Interviewer: How does a small helical protein cover a patch of leucines and isoleucines while accommodating its polar, charged rim? The target is a bacterial nucleotidyl transferase of the AbiEii/AbiGii toxin family.

Target: MNGKPTIEELLEVQYFKLPGPALFEKDWYVVRALAAIAAVDPGDFRLVFGGGTALSRAYKLTKRMSEDVDLKIVCKTNPSRGALRKFRTDITDALLAAGFEFDPENEKHRVSMCKGHYTKYQLPYKALAQGNGLRPDVQIETSVWPLRRDAVEKPVISFVAEAYGRAAELPKIACSSVLETAAEKLVALTWRAGSELAGLREERDPTLVRHIYDLHMTRDAYDIGQTAALALEAMKADAETRGDRFPAWKKDPLGETLRAIKGIPNDPVFVEG

Starting minibinder: MSIKEVYKEMAEIAEDFEDKLISKIREAKKKAKTKEEIEKAIKKIKKEGEKYPAIKYLLDLILELAKEKDK

Structure prediction before any mutation:
């Protein structure tokens, strides 16, 4: 892994009329975190890179910087509790070994839920570059989650490494297909927006508008009919596992989706974002 | 929810969004007095207009969901 870029290197990338140096610095840390996690021996698990960050950094289909890194932990069989704990511990240790300075016991830096099936990291770094609205941290979410379509192998290279002609920090990582990513974003819009409006979530998801953008900007890279079919498959599975938490959605998921969408033009998050 | 009901809901959402965009344009025409205010208002309206195609595409995705469910 190339060393941390200097402030001079970040400014030189800006000279080539690319996004600002604070964004390049965050991107470098995102790629560093991904590379560290990808090097962990996964055992019986498979790590799959997904979400909006994969669309922008692996597939290069969107131009927005995603602040969140979404990783699926895919299991071939029902994992033992000990194997999952070991894998999660190895991920935490790999991030520390990569130089991220955080306290695994501090819930602001790392929190696990659902018996370890979901873990969120918030990894601060000492920023060299200033940028309005950019927090100097990397957010990583790992989730035990199904993979419904074949993963696609992609390289990931930081903007700084690419600008200087350096080797990719992560030459290969399994990524969720664009089709499956689009289907998941559509389901997330329906469930999360609906549950938020129904008061089942305590906080608004500020990324809902980003899902709308991502679906639109990548529309030429997936088939709309196949995406709809896969989304429906996922919604049915979600209704069976989470339906008791959102009975209206279980009964009429399409109707709840339309009610949530009708509020989007007046949502302060959407209007300002 | 039937596909006929989905079409009705989609039409209402599209009309409401267009009405709000038109209202914002009319407000900007009334309020902006200086060149700088006009330029700022035009930039904001262009940004709002860019969001509209993404909403319309989302509605197309929802329609495809409804069609798939009816199969």
């Amino acid at each position: 892994m190339n060393g941390k870029p200097t402030i001079e290197e970040l400014l030189e990338v800006q000279y080539f009329k690319l996004p600002g140096p604070a964004l390049f610095e965050k991107d470098w840390y995102v790629v560093r975190a991904l590379a560290a996690i990808a090097a962990v021996d996964p055992g019986d698990f498979r790590l799959v890179f997904g979400g909006g960050t994969a669309l922008s950094r692996a597939y290069k289909l969107t131009k927005r910087m995603s602040e969140d890194v979404d990783l699926k932990i895919v299991c071939k069989t029902n994992p033992s509790r000990g194997a999952l704990r070991k894998f999660r511990t190895d991920i935490t240790d790999a991030l520390l070994a990569a130089g991220f300075e955080f306290d695994p016991e501090n819930e602001k830096h790392r929190v696990s839920m659902c018996k370890g099936h979901y873990t969120k990291y918030q990894l601060p770094y000492k920023a060299l570059a200033q940028g309005n609205g950019l927090r100097p941290d990397v957010q990583i979410e790992t989730s035990v989650w199904p993979l419904r379509r074949d993963a696609v192998e992609k390289p990931v290279i930081s903007f700084v490494a690419e600008a200087y002609g350096r080797a990719a920090e992560l030459p290969k990582i399994a990524c969720s297909s664009v089709l499956e990513t689009a289907a998941e974003k559509l389901v997330a819009l329906t469930w999360r927006a609906g549950s938020e409006l129904a008061g089942l979530r305590e906080e608004r998801d500020p990324t809902l508008v980003r899902h709308i953008y991502d679906l639109h900007m990548t529309r030429d890279a997936y088939d709309i009919g196949q995406t709809a079919a896969l989304a429906l498959e996922a919604m049915k599975a979600d209704a069976e596992t989470r339906g008791d938490r959102f009975p209206a959605w279980k009964k009429d998921p399409l109707g709840e989706t339309l009610r949530a969408i009708k509020g989007i033009p007046n949502d302060p998050v959407f209007v300002e974002g | 929810m039937s596909i006929k009901e989905v079409y009705k809901e989609m039409a209402e959402i599209a009309e409401d969004f267009e009405d709000k965009l038109i209202s914002k344009i009319r407000e900007a025409k009334k309020k902006a007095k200086t060149k700088e205010e006009i330029e700022k208002a035009i930039k904001k309206i262009k940004k709002e207009g860019e969001k509209y195609p993404a909403i319309k595409y989302l509605l197309d995705l929802i329609l495809e969901l409804a069609k798939e469910k009816d199969k």

Designer: Every structure and outcome here is predicted, not measured. The binder's second helix lays Leu58, Leu61 and Leu65 against that patch, while its first runs past the target's Leu258 and Pro265. Each variant is compared with the parent, the best design so far.

Interviewer: What does A54R+Y57W do to target engagement?

Designer: Probably weakens it. In the parent, binder Ala54 touches target His216, and Tyr57 hydrogen-bonds to target Tyr222. Both side chains grow, but the variant has no reliable placement, so neither can be blamed.

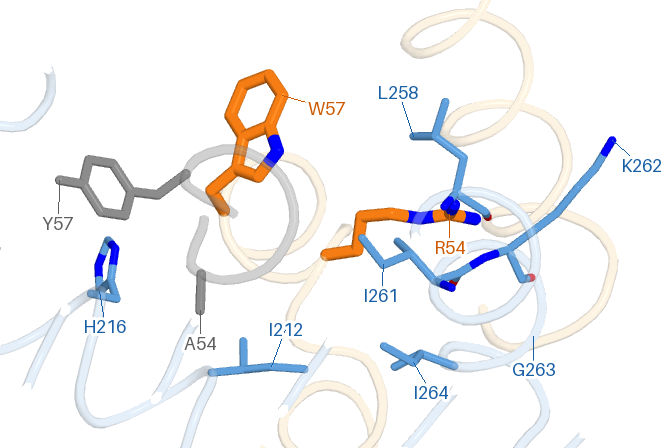
A54R+Y57W overlaid on the parent's pose near target Ile212 and His216, with old side chains gray, new ones orange and target residues blue. The close-ups each come from a single predicted structure, whose polar contacts are dashed; a bond that most other predictions lack is treated as absent in the text.

Interviewer: Does L58I+E68Y increase binding, decrease it or leave it unchanged?

Designer: The prediction is a decrease, with no dependable pose. Binder Leu58 normally meets target Leu189, Ile212 and Ile261, and Glu68 meets Ala228 and Ala229. Isoleucine's earlier branching or tyrosine's bulk might fit poorly.

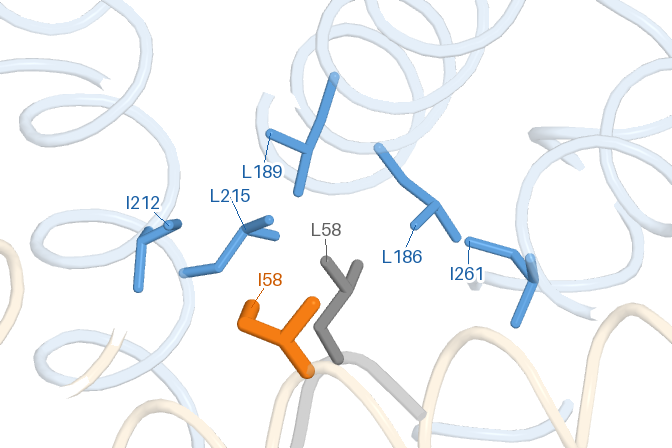
L58I among target Leu189, Ile212 and Ile261.

Interviewer: Does D16L+Y57W+E64A help or harm?

Designer: It is predicted to help, and becomes the parent. The pose shifts, and binder Trp57 keeps the hydrogen bond to target Tyr222 while adding one to Leu215's backbone. Ala64 still touches target Ile224, now without a charge; Leu16 makes no steady contact. No single substitution can claim the gain.

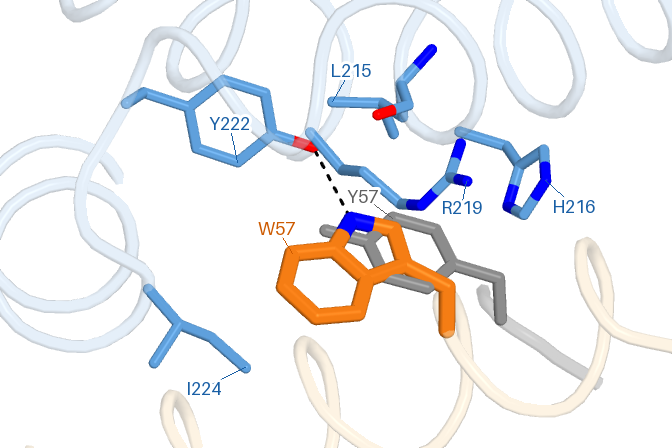
Y57W beside target Leu215, Arg219 and Tyr222.

Interviewer: What would you predict for K4E+K29R+I62P?

Designer: Much weaker engagement, with no trustworthy pose. Neither binder lysine has a steady target contact, but Ile62 rests against target Leu258. Proline lacks the backbone NH a helix needs, making it the likeliest culprit.

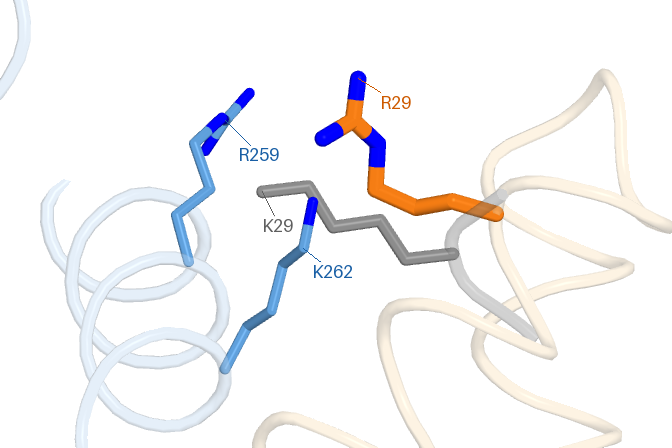
K29R overlaid on the parent's pose near target Arg259 and Lys262.

Interviewer: How would you classify Y7F+I42V?

Designer: A large predicted decrease, and the placement becomes uncertain. Neither binder position steadily contacts the target in the parent, so the interface offers no explanation.

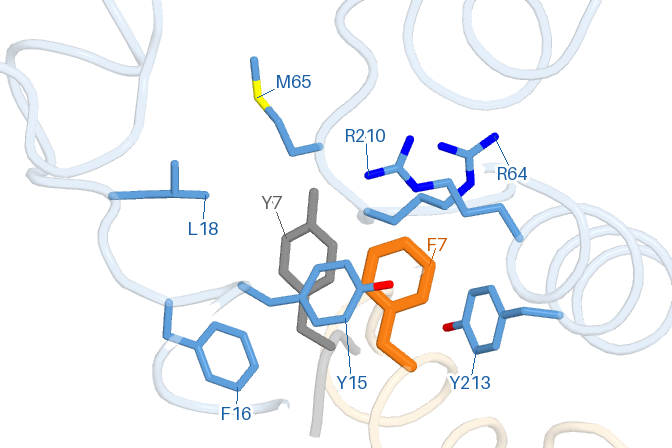
Y7F overlaid on the parent's pose near target Arg64, Arg210 and Tyr213.

Interviewer: Is I3A+M10F a help or a harm?

Designer: A large harm, as modelled, leaving no credible pose. Binder Ile3 and Met10 also lack steady target contacts. Shrinking one and enlarging the other might disturb the binder's own packing.

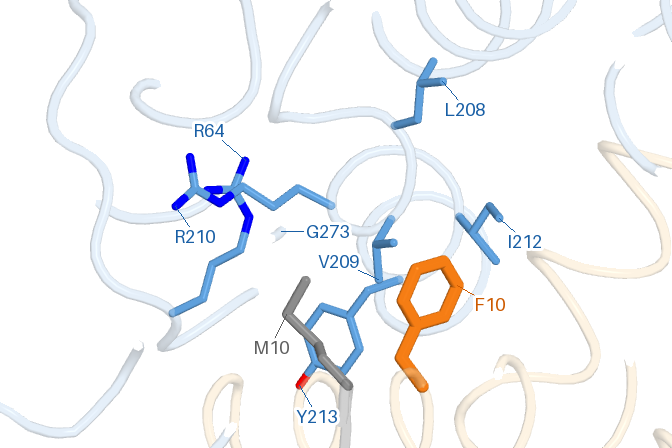
M10F overlaid on the parent's pose near target Val209, Arg210 and Tyr213.

Interviewer: What follows from E12K+K69N?

Designer: Probably no real change, so the parent stays. Binder position 12 has no steady contact with either charge. Lys69 grazes target Leu232, Lys251 and Asp252, whereas Asn69 settles against Leu232 in a shifted pose.

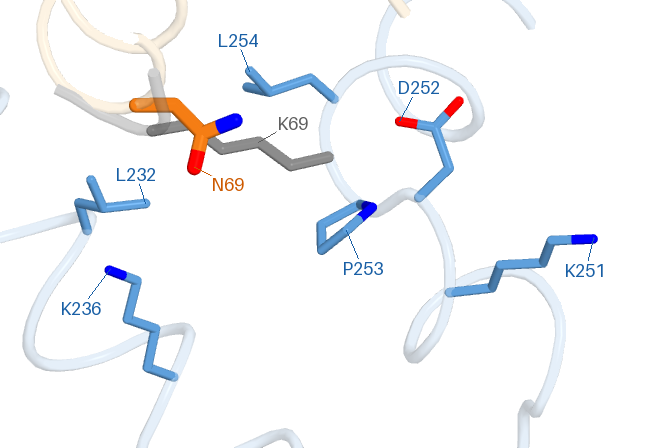
K69N near target Leu232, Lys251 and Asp252.

Interviewer: Does binding rise, fall or hold with R26I+L61I?

Designer: It is predicted to fall. Binder Ile61 keeps leucine's partners, target Leu186, Leu215 and Ile224, while position 26 remains without steady contact. The pose shifts, perhaps because isoleucine fits differently, but the contacts don't settle the cause.

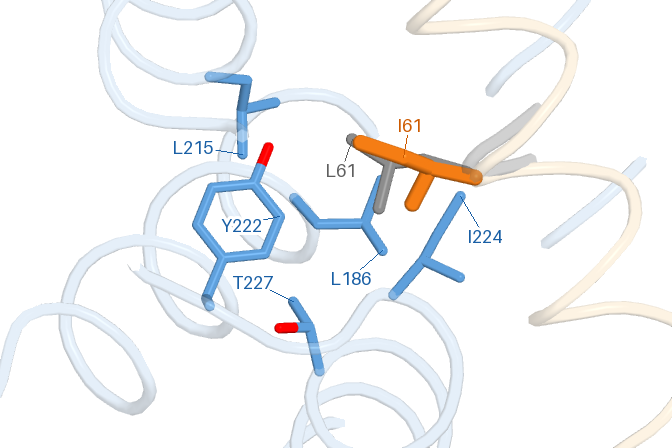
L61I among target Leu186, Leu215 and Ile224.

Interviewer: Plainly, does W57F+D60R help or harm?

Designer: Neither, really, in the prediction. Binder Phe57 loses both hydrogen bonds but lies against target Leu215, His216, Arg219, Tyr222 and Ile224. Arg60 leans on target Ile224, which Asp60 only brushes, and binder Ile13 reaches target Leu258. These gains may offset the loss.

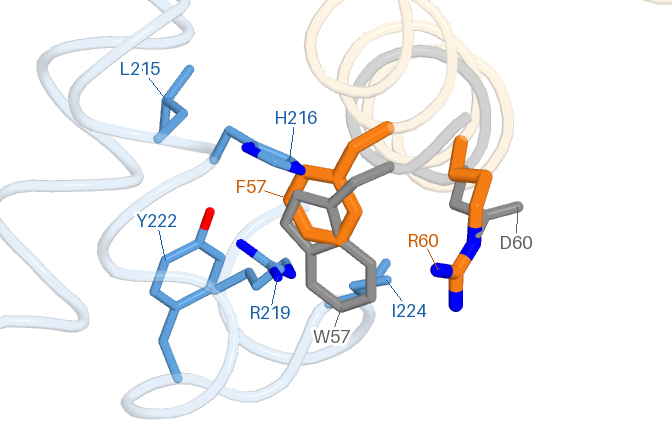
W57F+D60R near target His216, Tyr222 and Ile224.

Interviewer: What do you expect from A54F+K69T?

Designer: Probably weaker engagement. Binder Phe54 only skims target His216, while Thr69 meets Leu232. The pose shifts, and binder Trp57 gains target Ile212 but loses its Leu215 hydrogen bond and its packing with Tyr222 and Ile224. The rigid ring at 54 may be displacing it.

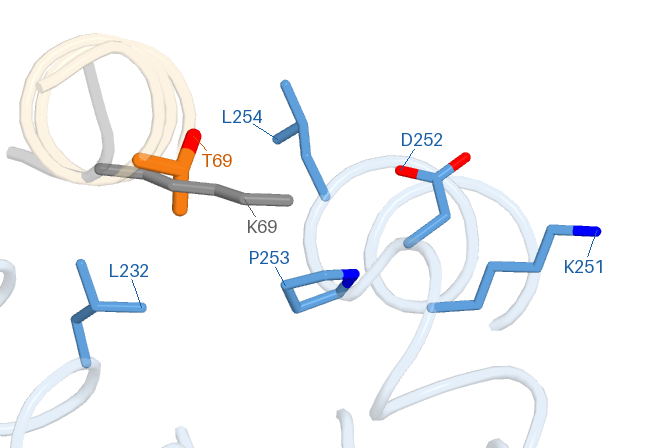
K69T near target Leu232, Lys251 and Asp252.

Interviewer: Which way does binding go with V6A+F17Y+I42E?

Designer: Far down, by prediction, with no reliable pose. Binder Phe17 normally touches target Ile264, where a hydroxyl may be unwelcome. Val6 and Ile42 have no steady target contacts, though replacing them could unsettle the fold.

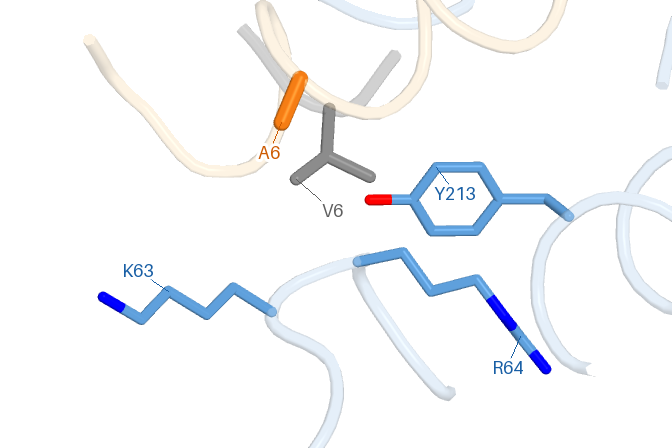
V6A overlaid on the parent's pose near target Lys63, Arg64 and Tyr213.

Interviewer: Does E18R+W57F help or hurt?

Designer: It is predicted to hurt badly, and the pose is unresolved. Binder Phe57 cannot make tryptophan's hydrogen bonds, yet it is tolerated alongside D60R. That suggests the charge reversal at 18, or the combination, although Glu18 has no steady target contact.

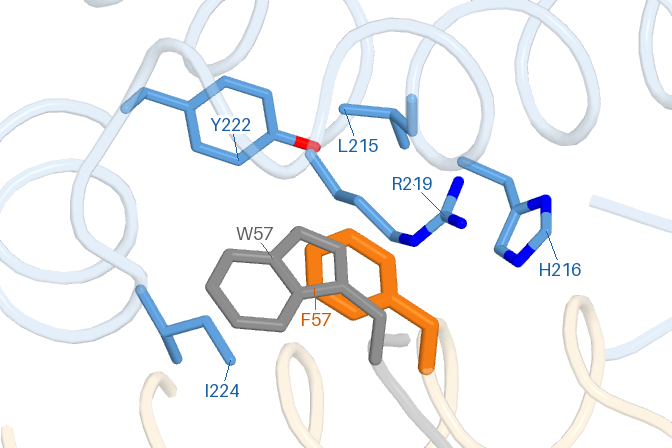
W57F beside target Leu215, Arg219 and Tyr222.

Interviewer: And the consequence of M10T+K30P?

Designer: Probably weaker engagement. In a shifted pose, binder Thr10 meets target Tyr213 and Pro30 grazes Arg259, where neither position previously had steady contact. Proline may distort the first helix enough to outweigh those additions.

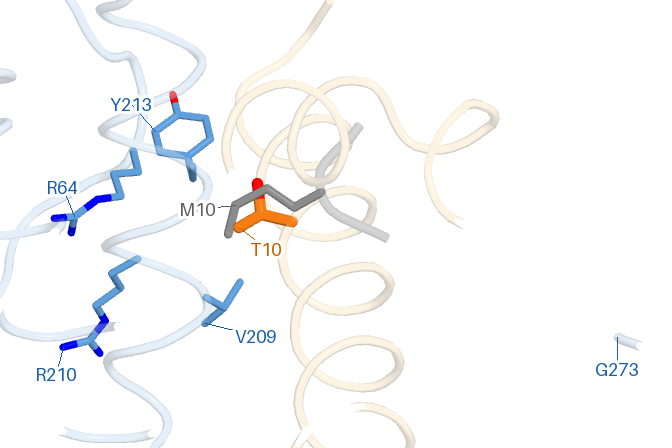
M10T near target Val209, Arg210 and Tyr213.

Interviewer: Is binding increased, decreased or unchanged by R26N+P53A?

Designer: Greatly increased, in the prediction, so this becomes the parent. Binder position 26 still has no steady contact, and Ala53 brushes target His216 just as proline does. Elsewhere, binder Ile13 gains target Leu258, and Leu16 gains Pro265. Removing proline may improve the second helix, but the substitutions aren't separated.

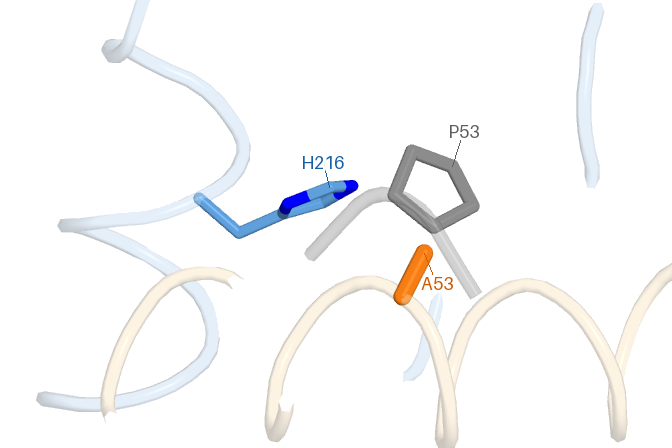
P53A beside target His216.

Interviewer: Help or harm from A54R+W57F?

Designer: Neither, as computed. Binder Arg54 keeps target His216 and adds Tyr213, but Phe57 forfeits both hydrogen bonds, and binder Leu16 loses target Pro265. The changes may cancel.

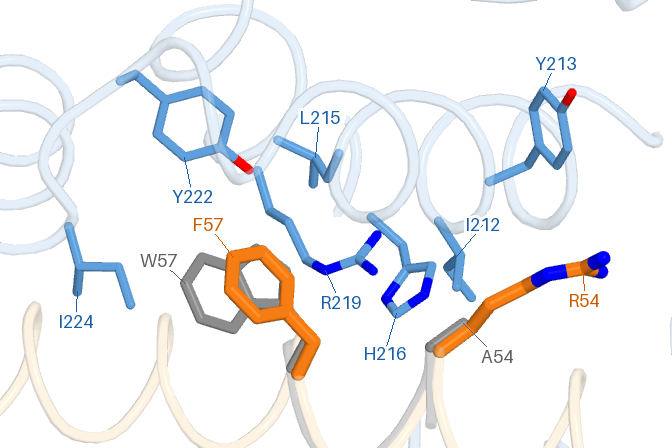
A54R+W57F near target Tyr213, His216 and Tyr222.

Interviewer: What is your prediction for K44F+A54R?

Designer: Stronger engagement, and both are kept. Binder Arg54 again spans target Tyr213 and His216, this time with Trp57 retained. Its long, flexible side chain plausibly suits those rings, though the same pairing fares worse in the starting design, so context matters. Position 44 has no steady contact either way but could contribute indirectly.

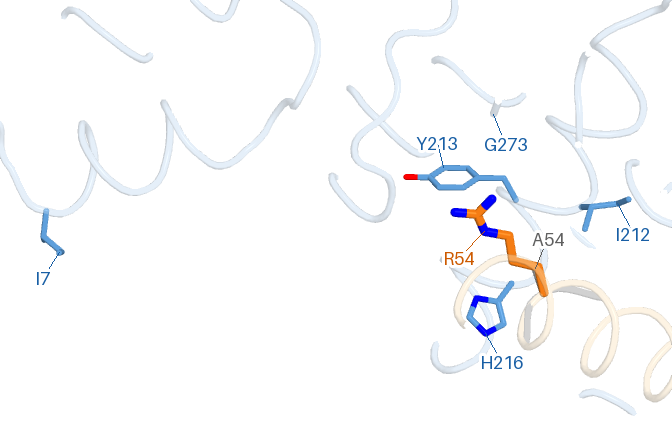
A54R beside target Tyr213 and His216.

Interviewer: Which design comes out best?

Designer: That one, carrying D16L+R26N+K44F+P53A+A54R+Y57W+E64A. It is predicted to bind far better than the start, with a confidently modelled interface.

Final sequence: MSIKEVYKEMAEIAELFEDKLISKINEAKKKAKTKEEIEKAIKFIKKEGEKYARIKWLLDLILALAKEKDK

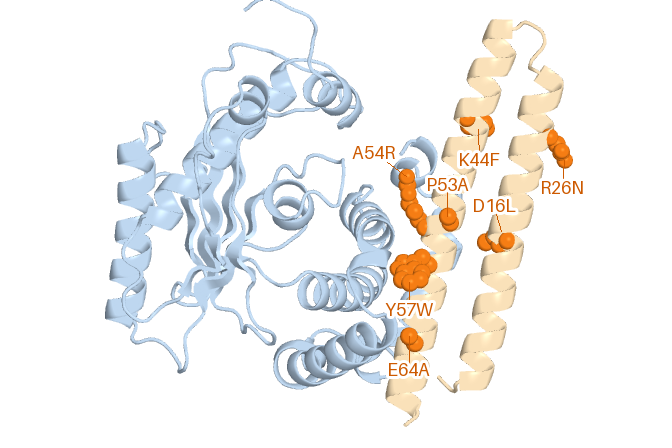
The final complex, with the target pale blue, the binder pale orange and side chains that differ from the start as orange spheres.

Interviewer: So what does this target want from a binder?

Designer: The predictions favor a hydrophobic stripe of binder Ile55, Leu58, Leu61, Ile62 and Leu65 over target Leu186, Ile212, Leu215, Leu232 and Leu258. Binder Ile13, Leu16 and Phe17 extend it toward target Ile261, Ile264 and Pro265.

At the rim, they favor an aromatic at binder position 57, preferably tryptophan, hydrogen-bonding to target Leu215's backbone and Tyr222. Alanine at 53 and arginine at 54 suit the best design. Binder Glu9 and Glu12 form salt bridges with target Lys262, while Lys51 hydrogen-bonds to the backbone of target Phe270 and Val271.

They disfavor variants with helical prolines, isoleucine at 58 or 61, or phenylalanine at 54, though each comes with other substitutions. Even positions without target contacts deserve care, since changing only those can cost the predicted pose.